Target, the DUF5689 domain-containing protein from Cesiribacter andamanensis: MRLLYILLLFVGLACEENAMELPPLQATGQLQPLEASYFMYGTHVLNGENGELLYALQSTSLNLDTYIGKSVRISGTRISGYPVEGGPVYLEVTQVEMLNR

Starting nanobody (VHH), numbered sequentially along the chain: EVQLVESGGGLVRAGGSLRLSCAASLRTSDLVIRFMGWFRQDPGKEREFVAAISMSSGSTSYPDSVKGRFTISKDNARNAVYLQMNNLKPEDTAVYYCAVQVLVRSTGGVHLYWGQGTQVTVSS

A model of the two together, with the target as the first chain:
């Protein structure tokens, strides 16, 4: 509603969006379920080659459980208001590509 | 929507024990509690992680500062968690906040809810 109202005000200049959309982020790693942790946001994590925590993940469009234990390339957008006190960057995952492993 | 009820804080001498309780009430069956935990905060400082437990698996996590002294436990029937705090030190003085992570089943999104906080004061 608010965004639609703003778009109507700027009809002659920018119809697309006044949204401050961050570009989609792509990353590769191993997708795992989130365990009890200090940051308590997300449903899954993306871990790097050495097991290091890269991102906290959620998805409102995909079932990330189907990718548990898989090496993947993800695409997503940063969820603002995070990280909190040393926590990982938090992503809304919109695409997952399984890697050949 | 989630409501949290915390209890069990107070004043205790160093070396003593306290047990905190937190119960969550969910207003809809579309919400699933995934994790519950405790954080603490001194005035003018950032909120510090104390303990978390998975409501499904029972797995736990603690920072080194409380490991071996604090134990988190759960009661799934009551949607509750408890923090047993033993061998308390003056450094443990803080406001303790219950936190609950819920999953919205219909959307897959998660949300974190906080309690009002309960004061724990450890005197030397």
């Amino acid at each position: 509603m608010r965004l639609l109202y703003i778009l109507l005000l700027f009809v002659g200049l920018a119809c697309e969006e006044n949204a401050m959309e961050l570009p989609p982020l792509q990353a590769t790693g191993q997708l795992q379920p989130l365990e009890a942790s200090y940051f308590m946001y997300g449903t899954h994590v993306l871990n790097g080659e050495n097991g290091e925590l890269l991102y906290a993940l959620q998805s409102t469009s995909l079932n990330l459980d189907t990718y548990i234990g898989k090496s993947v390339r993800i695409s997503g957008t940063r969820i603002s208001g995070y990280p909190v006190e040393g926590g990982p960057v938090y992503l809304e995952v919109t695409q997952v590509e399984m890697l050949n492993r | 929507e989630v409501q949290l009820v915390e209890s069990g804080g107070g004043l205790v001498r160093a070396g003593g024990s306290l047990r905190l309780s937190c119960a969550a009430s969910l207003r809809t069956s579309d919400l699933v509690i995934r994790f519950m935990g405790w954080f603490r905060q001194d005035p003018g400082k950032e909120r510090e992680f104390v303990a978390a437990i998975s409501m499904s698996s029972g797995s736990t996590s603690y920072p080194d500062s409380v490991k071996g002294r604090f134990t988190i436990s759960k009661d799934n029937a009551r949607n509750a968690v408890y923090l047993q705090m033993n061998n308390l030190k003056p450094e443990d003085t803080a406001v303790y906040y219950c936190a609950v992570q819920v999953l919205v089943r219909s959307t897959g999104g998660v949300h974190l809810y906080w309690g009002q906080g309960t004061q724990v004061t450890v005197s030397s």

All structures, and each edit's effect on binding, were computed rather than measured.

## Trial 1: Ser59

The Ser59→Glu variant was predicted to bind less tightly than the starting design, which remained the incumbent. In CDR2, the serine had only grazed target Glu35 and Ala36, and the variant could not be placed reliably on the target. Repulsion between the new carboxylate and Glu35 is a plausible cause.

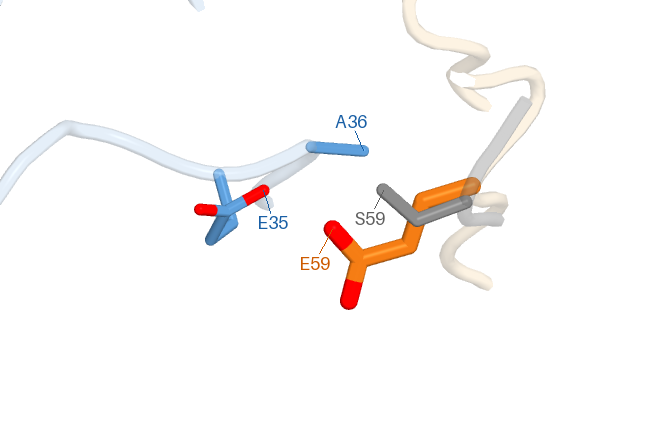
Ser59→Glu beside target Glu35 and Ala36, with the old side chain gray, the new one orange and target residues blue. Here and below, any dashes link polar atoms that lie close in one sampled model; the description keeps to bonds found in a majority of the models.

## Trial 2: Phe35

With Phe35→Arg in CDR1, the binder's modelled hold was essentially unchanged, and the edit was not kept. Phenylalanine had rested against target Leu34, Glu35 and Ala36. Arginine lay against target Leu34 and Met40 and hydrogen-bonded to the target backbone at Phe39 and Gly42. Binder Ser57 and Ser59 gained hydrogen bonds while Val110 lost its backbone bond to target Gln58, so gains and losses may have cancelled.

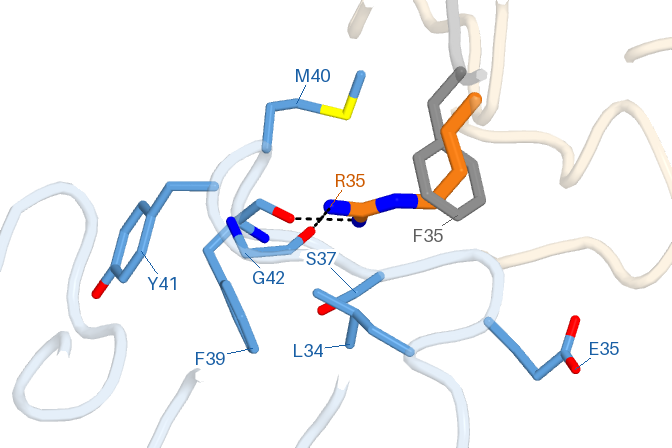
Phe35→Arg among target residues including Leu34, Phe39, Met40 and Gly42.

## Trial 3: Gly108

Gly108→Ala was predicted to leave the nanobody about as good a binder as the incumbent, which stayed. This CDR3 glycine had skimmed target Thr43, Gln58, Ser59 and Thr60, and alanine skimmed only Ser59 and Thr60. The added methyl group apparently found little to engage.

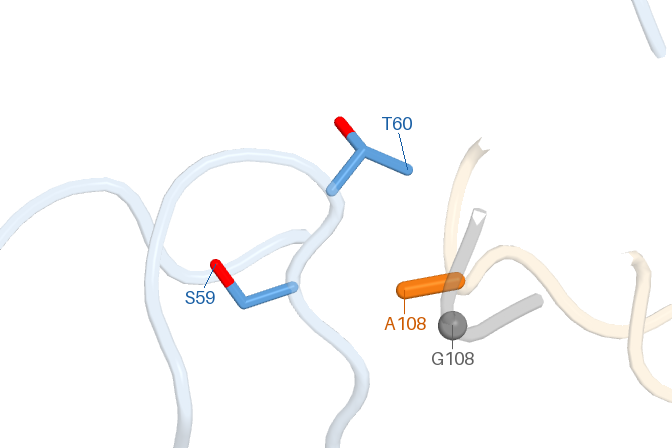
Gly108→Ala with target Ser59 and Thr60.

## Trial 4: Thr107

The computed verdict on Thr107→Ser, also in CDR3, was much the same binding, and threonine was retained. Both residues made only marginal contact with target Ser59 and Thr60, suggesting that threonine's methyl group contributed little.

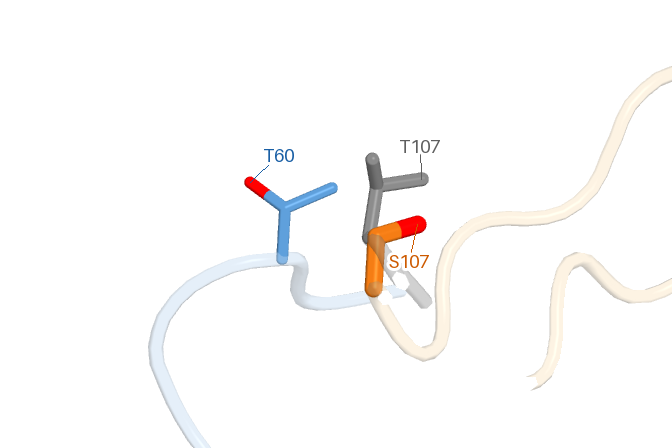
Thr107→Ser with target Thr60.

## Trial 5: Phe35

As modelled, Phe35→Leu made binding stronger, and the variant became the incumbent. Leucine kept the contact with target Leu34 but exchanged Glu35 and Ala36 for Met40. In CDR2, Ala52 settled against target Ala36 and Ser57 gained a hydrogen bond to target Glu35. Arginine had also reached Leu34 and Met40 without benefit, so a compact, uncharged side chain may suit this hydrophobic patch better.

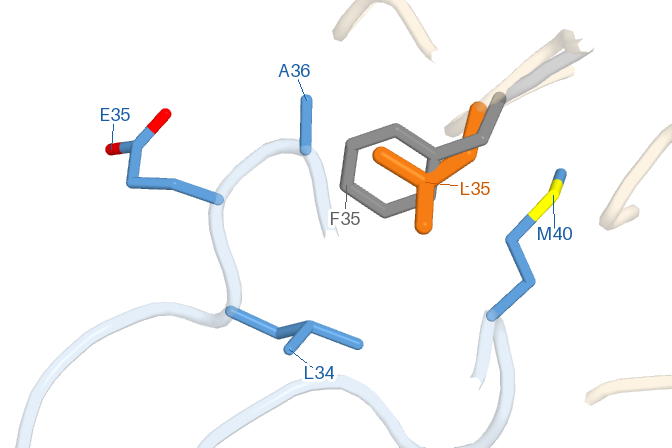
Phe35→Leu with target Leu34, Glu35, Ala36 and Met40.

## Trial 6: Ala99

The Ala99→Glu variant was predicted to bind far more tightly than the incumbent and replaced it. Like alanine, the CDR3 glutamate lay against target Met40, but it also came close to the like charge of target Glu85, normally a liability. In the binder's framework, however, Arg47 gained a salt bridge to Glu85, and Phe39 gained packing against the same residue. The benefit may therefore have been indirect, since the glutamate's own contacts did not explain it.

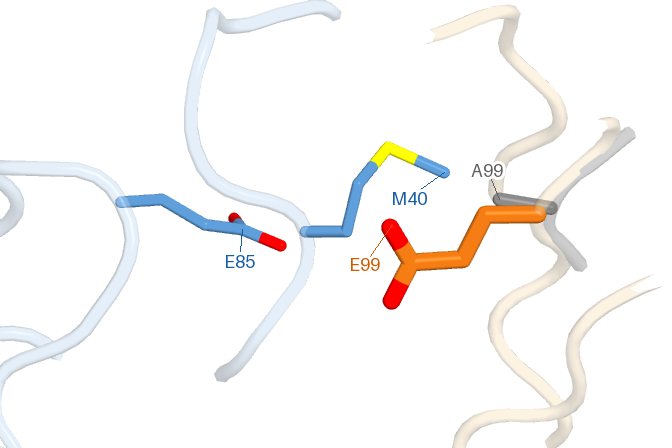
Ala99→Glu with target Met40 and Glu85.

## Trial 7: Ser59 and Gly109

With Ser59→His and Gly109→Gln together, the binder's predicted hold was stronger, and both edits were carried forward. In the incumbent, binder Ser59 had hydrogen-bonded to target Glu35 and the Ala36 backbone. Histidine instead leaned against Glu35, while binder Ser54 took over those bonds. Unlike the glutamate tried earlier, histidine offered contact surface without negative charge.

In CDR3, Gly109 had brushed target Thr60, and glutamine brushed Gln58 and Thr60. The contacts changed more around CDR2, but neither edit was tested alone.

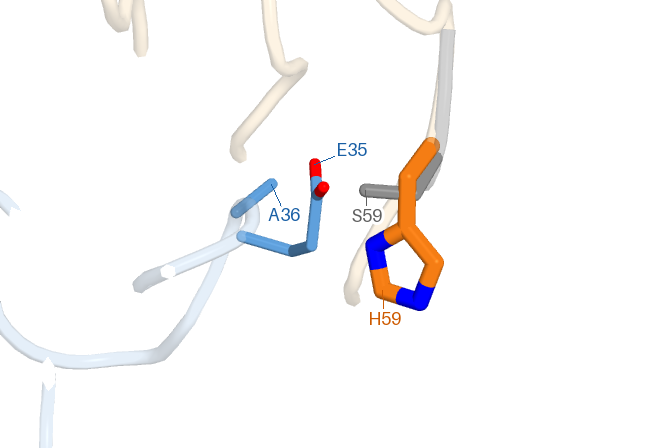
Ser59→His with target Glu35 and Ala36.

## Trial 8: Leu35 and Ile53

Leu35→His with Ile53→Met was predicted to leave a far poorer binder, and the incumbent stood. Leu35 had nestled against target Leu34 and Met40, whereas Ile53 in CDR2 had scarcely reached target Ala36. The variant gave no dependable bound structure. A polar ring may have suited the hydrophobic patch badly, or methionine may have disturbed CDR2, but the effects could not be separated.

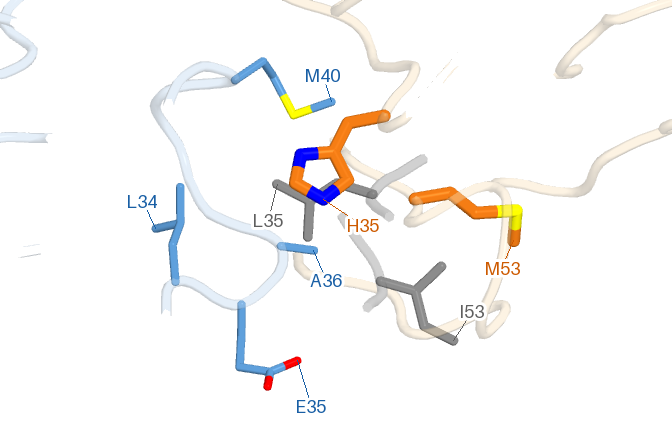
Leu35→His and Ile53→Met with target Leu34, Glu35, Ala36 and Met40.

## Trial 9: Ser54

The computed verdict on Ser54→Ile was greatly reduced binding, and the edit was dropped. The CDR2 serine had hydrogen-bonded to target Glu35 and the Ala36 backbone, but with isoleucine the binder's placement was uncertain. A bulky, β-branched side chain probably lacked room so close to the target loop.

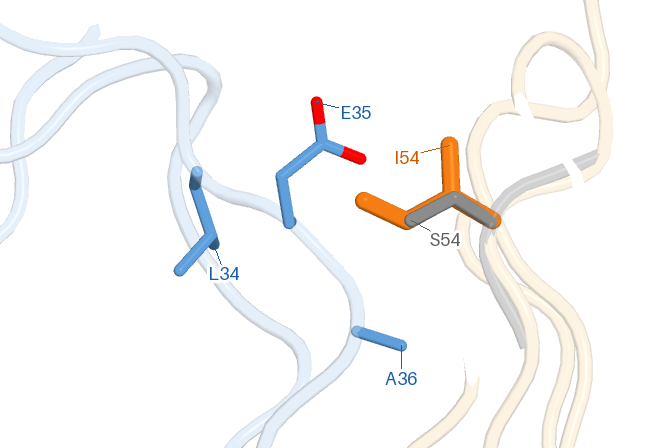
Ser54→Ile, laid onto the incumbent's pose, with target Leu34, Glu35 and Ala36.

## Trial 10: Met36 and Gly37

As modelled, Met36→Phe with Gly37→Met made binding much weaker, and neither edit was kept. Both original CDR1 residues had only grazed target Met40, and no reliable complex emerged for the variant. Losing such faint contacts would hardly explain the result, though the added bulk might have crowded Met40 or strained the nanobody's fold.

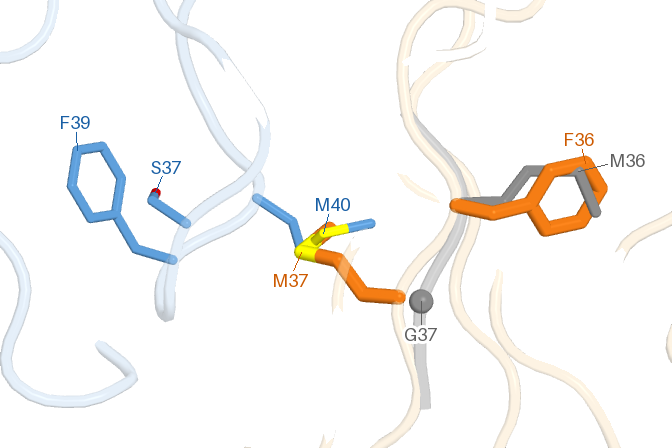
Met36→Phe and Gly37→Met, laid onto the incumbent's pose, with target Ser37, Phe39 and Met40.

## Trial 11: Met36

The Met36→Ile variant was expected to bind about as tightly as the incumbent and did not replace it. Isoleucine, like methionine, hardly met target Met40. Binder Phe39 lost its packing against target Glu85 at no evident cost, suggesting that this contact was dispensable.

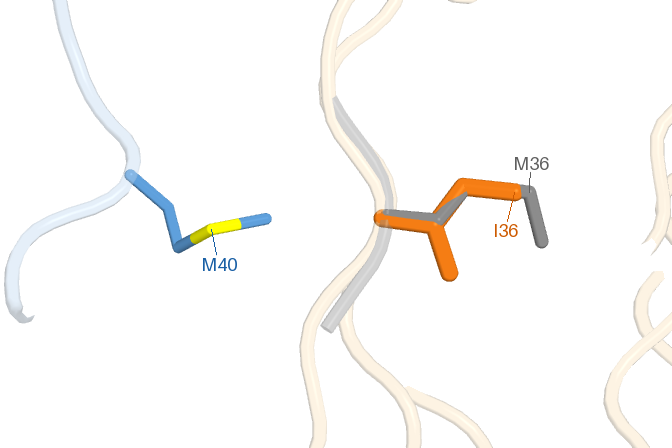
Met36→Ile with target Met40.

## Trial 12: Gly37

With Gly37→Ser alone, the binder's predicted hold was far weaker, so glycine stayed. Its light contact with target Met40 gave way to a complex that could not be modelled with confidence. Both variants with a side chain here fared badly, which suggests that glycine left room for Met40 or allowed a backbone shape the binder needed.

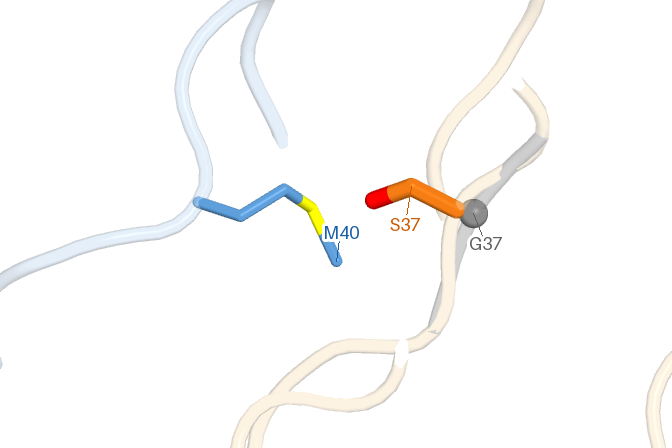
Gly37→Ser, laid onto the incumbent's pose, with target Met40.

## Trial 13: Glu99 and Gln109

Glu99→Tyr with Gln109→Ser was predicted to give a much poorer binder, and the pair was discarded. Tyrosine still lay against target Met40 and removed the like-charge pairing with Glu85, while serine brushed target Gln58 and Thr60 as glutamine had. Binder Trp114 gained contact with Met40, but Leu35 came away from target Leu34 and Met40, and Leu112 from target Tyr41. The large ring may have rearranged the packing around Met40, although its effect was not isolated.

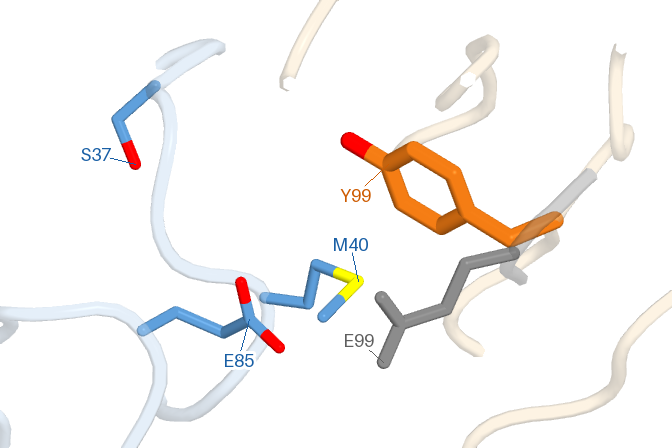
Glu99→Tyr with target Ser37, Met40 and Glu85.

## Trial 14: Arg34

The computed verdict on Arg34→Leu in CDR1 was sharply reduced binding, and arginine was retained. It had hydrogen-bonded to the target backbone at Leu34 and Gly42 and rested against Thr43. The leucine variant found no convincing position on the target, plausibly because a shorter, nonpolar side chain cannot donate those bonds.

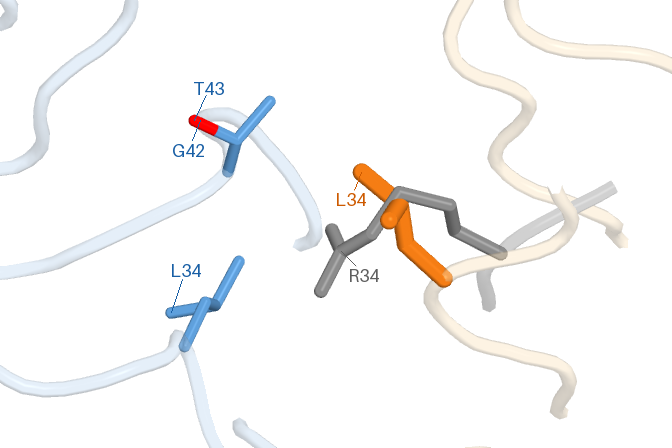
Binder Arg34→Leu with target Leu34, Gly42 and Thr43.

## Trial 15: Ser54

As modelled, Ser54→Ala made little difference to binding, and the incumbent remained. Alanine gave up the hydrogen bonds to target Glu35 and the Ala36 backbone, keeping only slight contact with both. Set beside the isoleucine result, this suggests that small size mattered more here than the hydroxyl group.

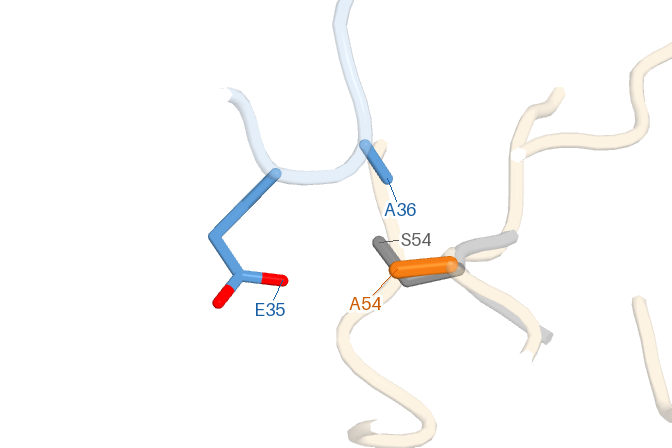
Ser54→Ala with target Glu35 and Ala36.

## Trial 16: Leu35 and Ser57

The variant carrying Leu35→Phe and Ser57→Pro was predicted to bind far less tightly than the incumbent and was set aside. Phenylalanine touched target Glu35 and Ala36 as well as Leu34 and Met40. Proline lost serine's hydrogen bond to Glu35 and made no consistent contact.

Elsewhere in the binder, Arg34 lost its bond to the target Leu34 backbone, Ala52 its packing against Ala36, and Ser54 its bond to Glu35. Phenylalanine had already fared worse than leucine, and proline may also have distorted CDR2, but their shares of the loss were unresolved.

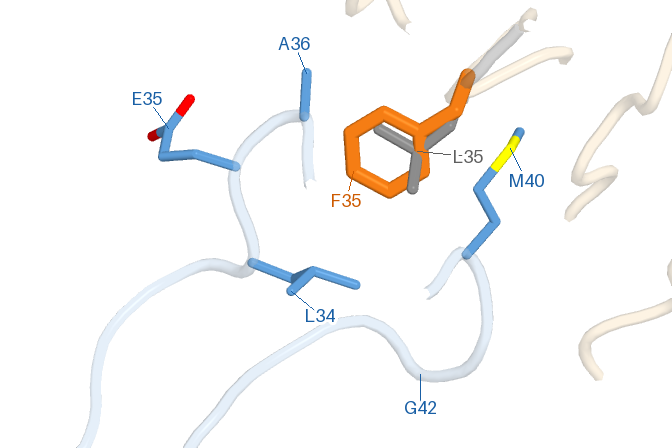
Leu35→Phe with target Leu34, Glu35, Ala36, Met40 and Gly42.

## The final design

The best design was the incumbent from trial 7, carrying Phe35→Leu, Ser59→His, Ala99→Glu and Gly109→Gln. It was predicted to bind far better than the starting nanobody, and its interface was modelled with confidence.

Final sequence: EVQLVESGGGLVRAGGSLRLSCAASLRTSDLVIRLMGWFRQDPGKEREFVAAISMSSGHTSYPDSVKGRFTISKDNARNAVYLQMNNLKPEDTAVYYCEVQVLVRSTGQVHLYWGQGTQVTVSS

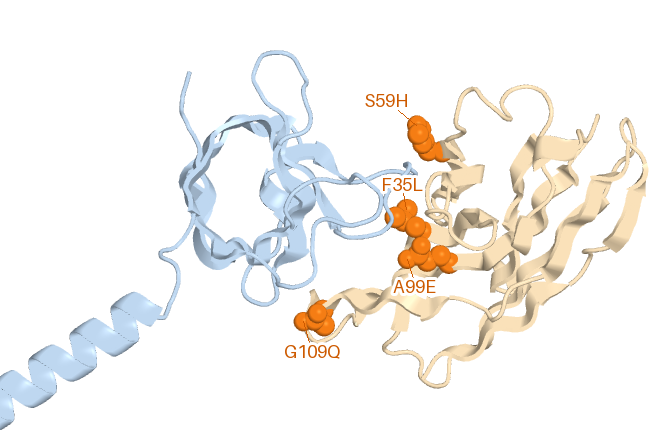
The final complex, with the target pale blue, the binder pale orange and side chains that differ from the start as orange spheres.

## What the target wants

The predictions favored close packing around target Met40, supplied by binder Leu35, Phe39, Glu99 and Leu112. Leucine did better than phenylalanine or arginine at binder position 35. Glutamate was favored at 99 despite the nearby target Glu85, which formed a salt bridge with binder Arg47. Position 34 appeared to need a long hydrogen-bond donor such as arginine to reach the target backbone. Binder Gln101 also bonded to that backbone, and Phe49 lay against target Ser37 and Tyr38, though neither was varied.

Facing target Glu35 and Ala36, the favored CDR2 had a small residue at 54, serine at 57 and histidine at 59, the last introduced only alongside Gln109. Conservative edits at binder positions 36, 107 and 108 changed little. The predictions argued against a side chain at 37, bulk at 54, negative charge at 59 and leucine at 34. On the weaker evidence of paired edits, they also disfavored histidine at 35, proline at 57 and tyrosine at 99.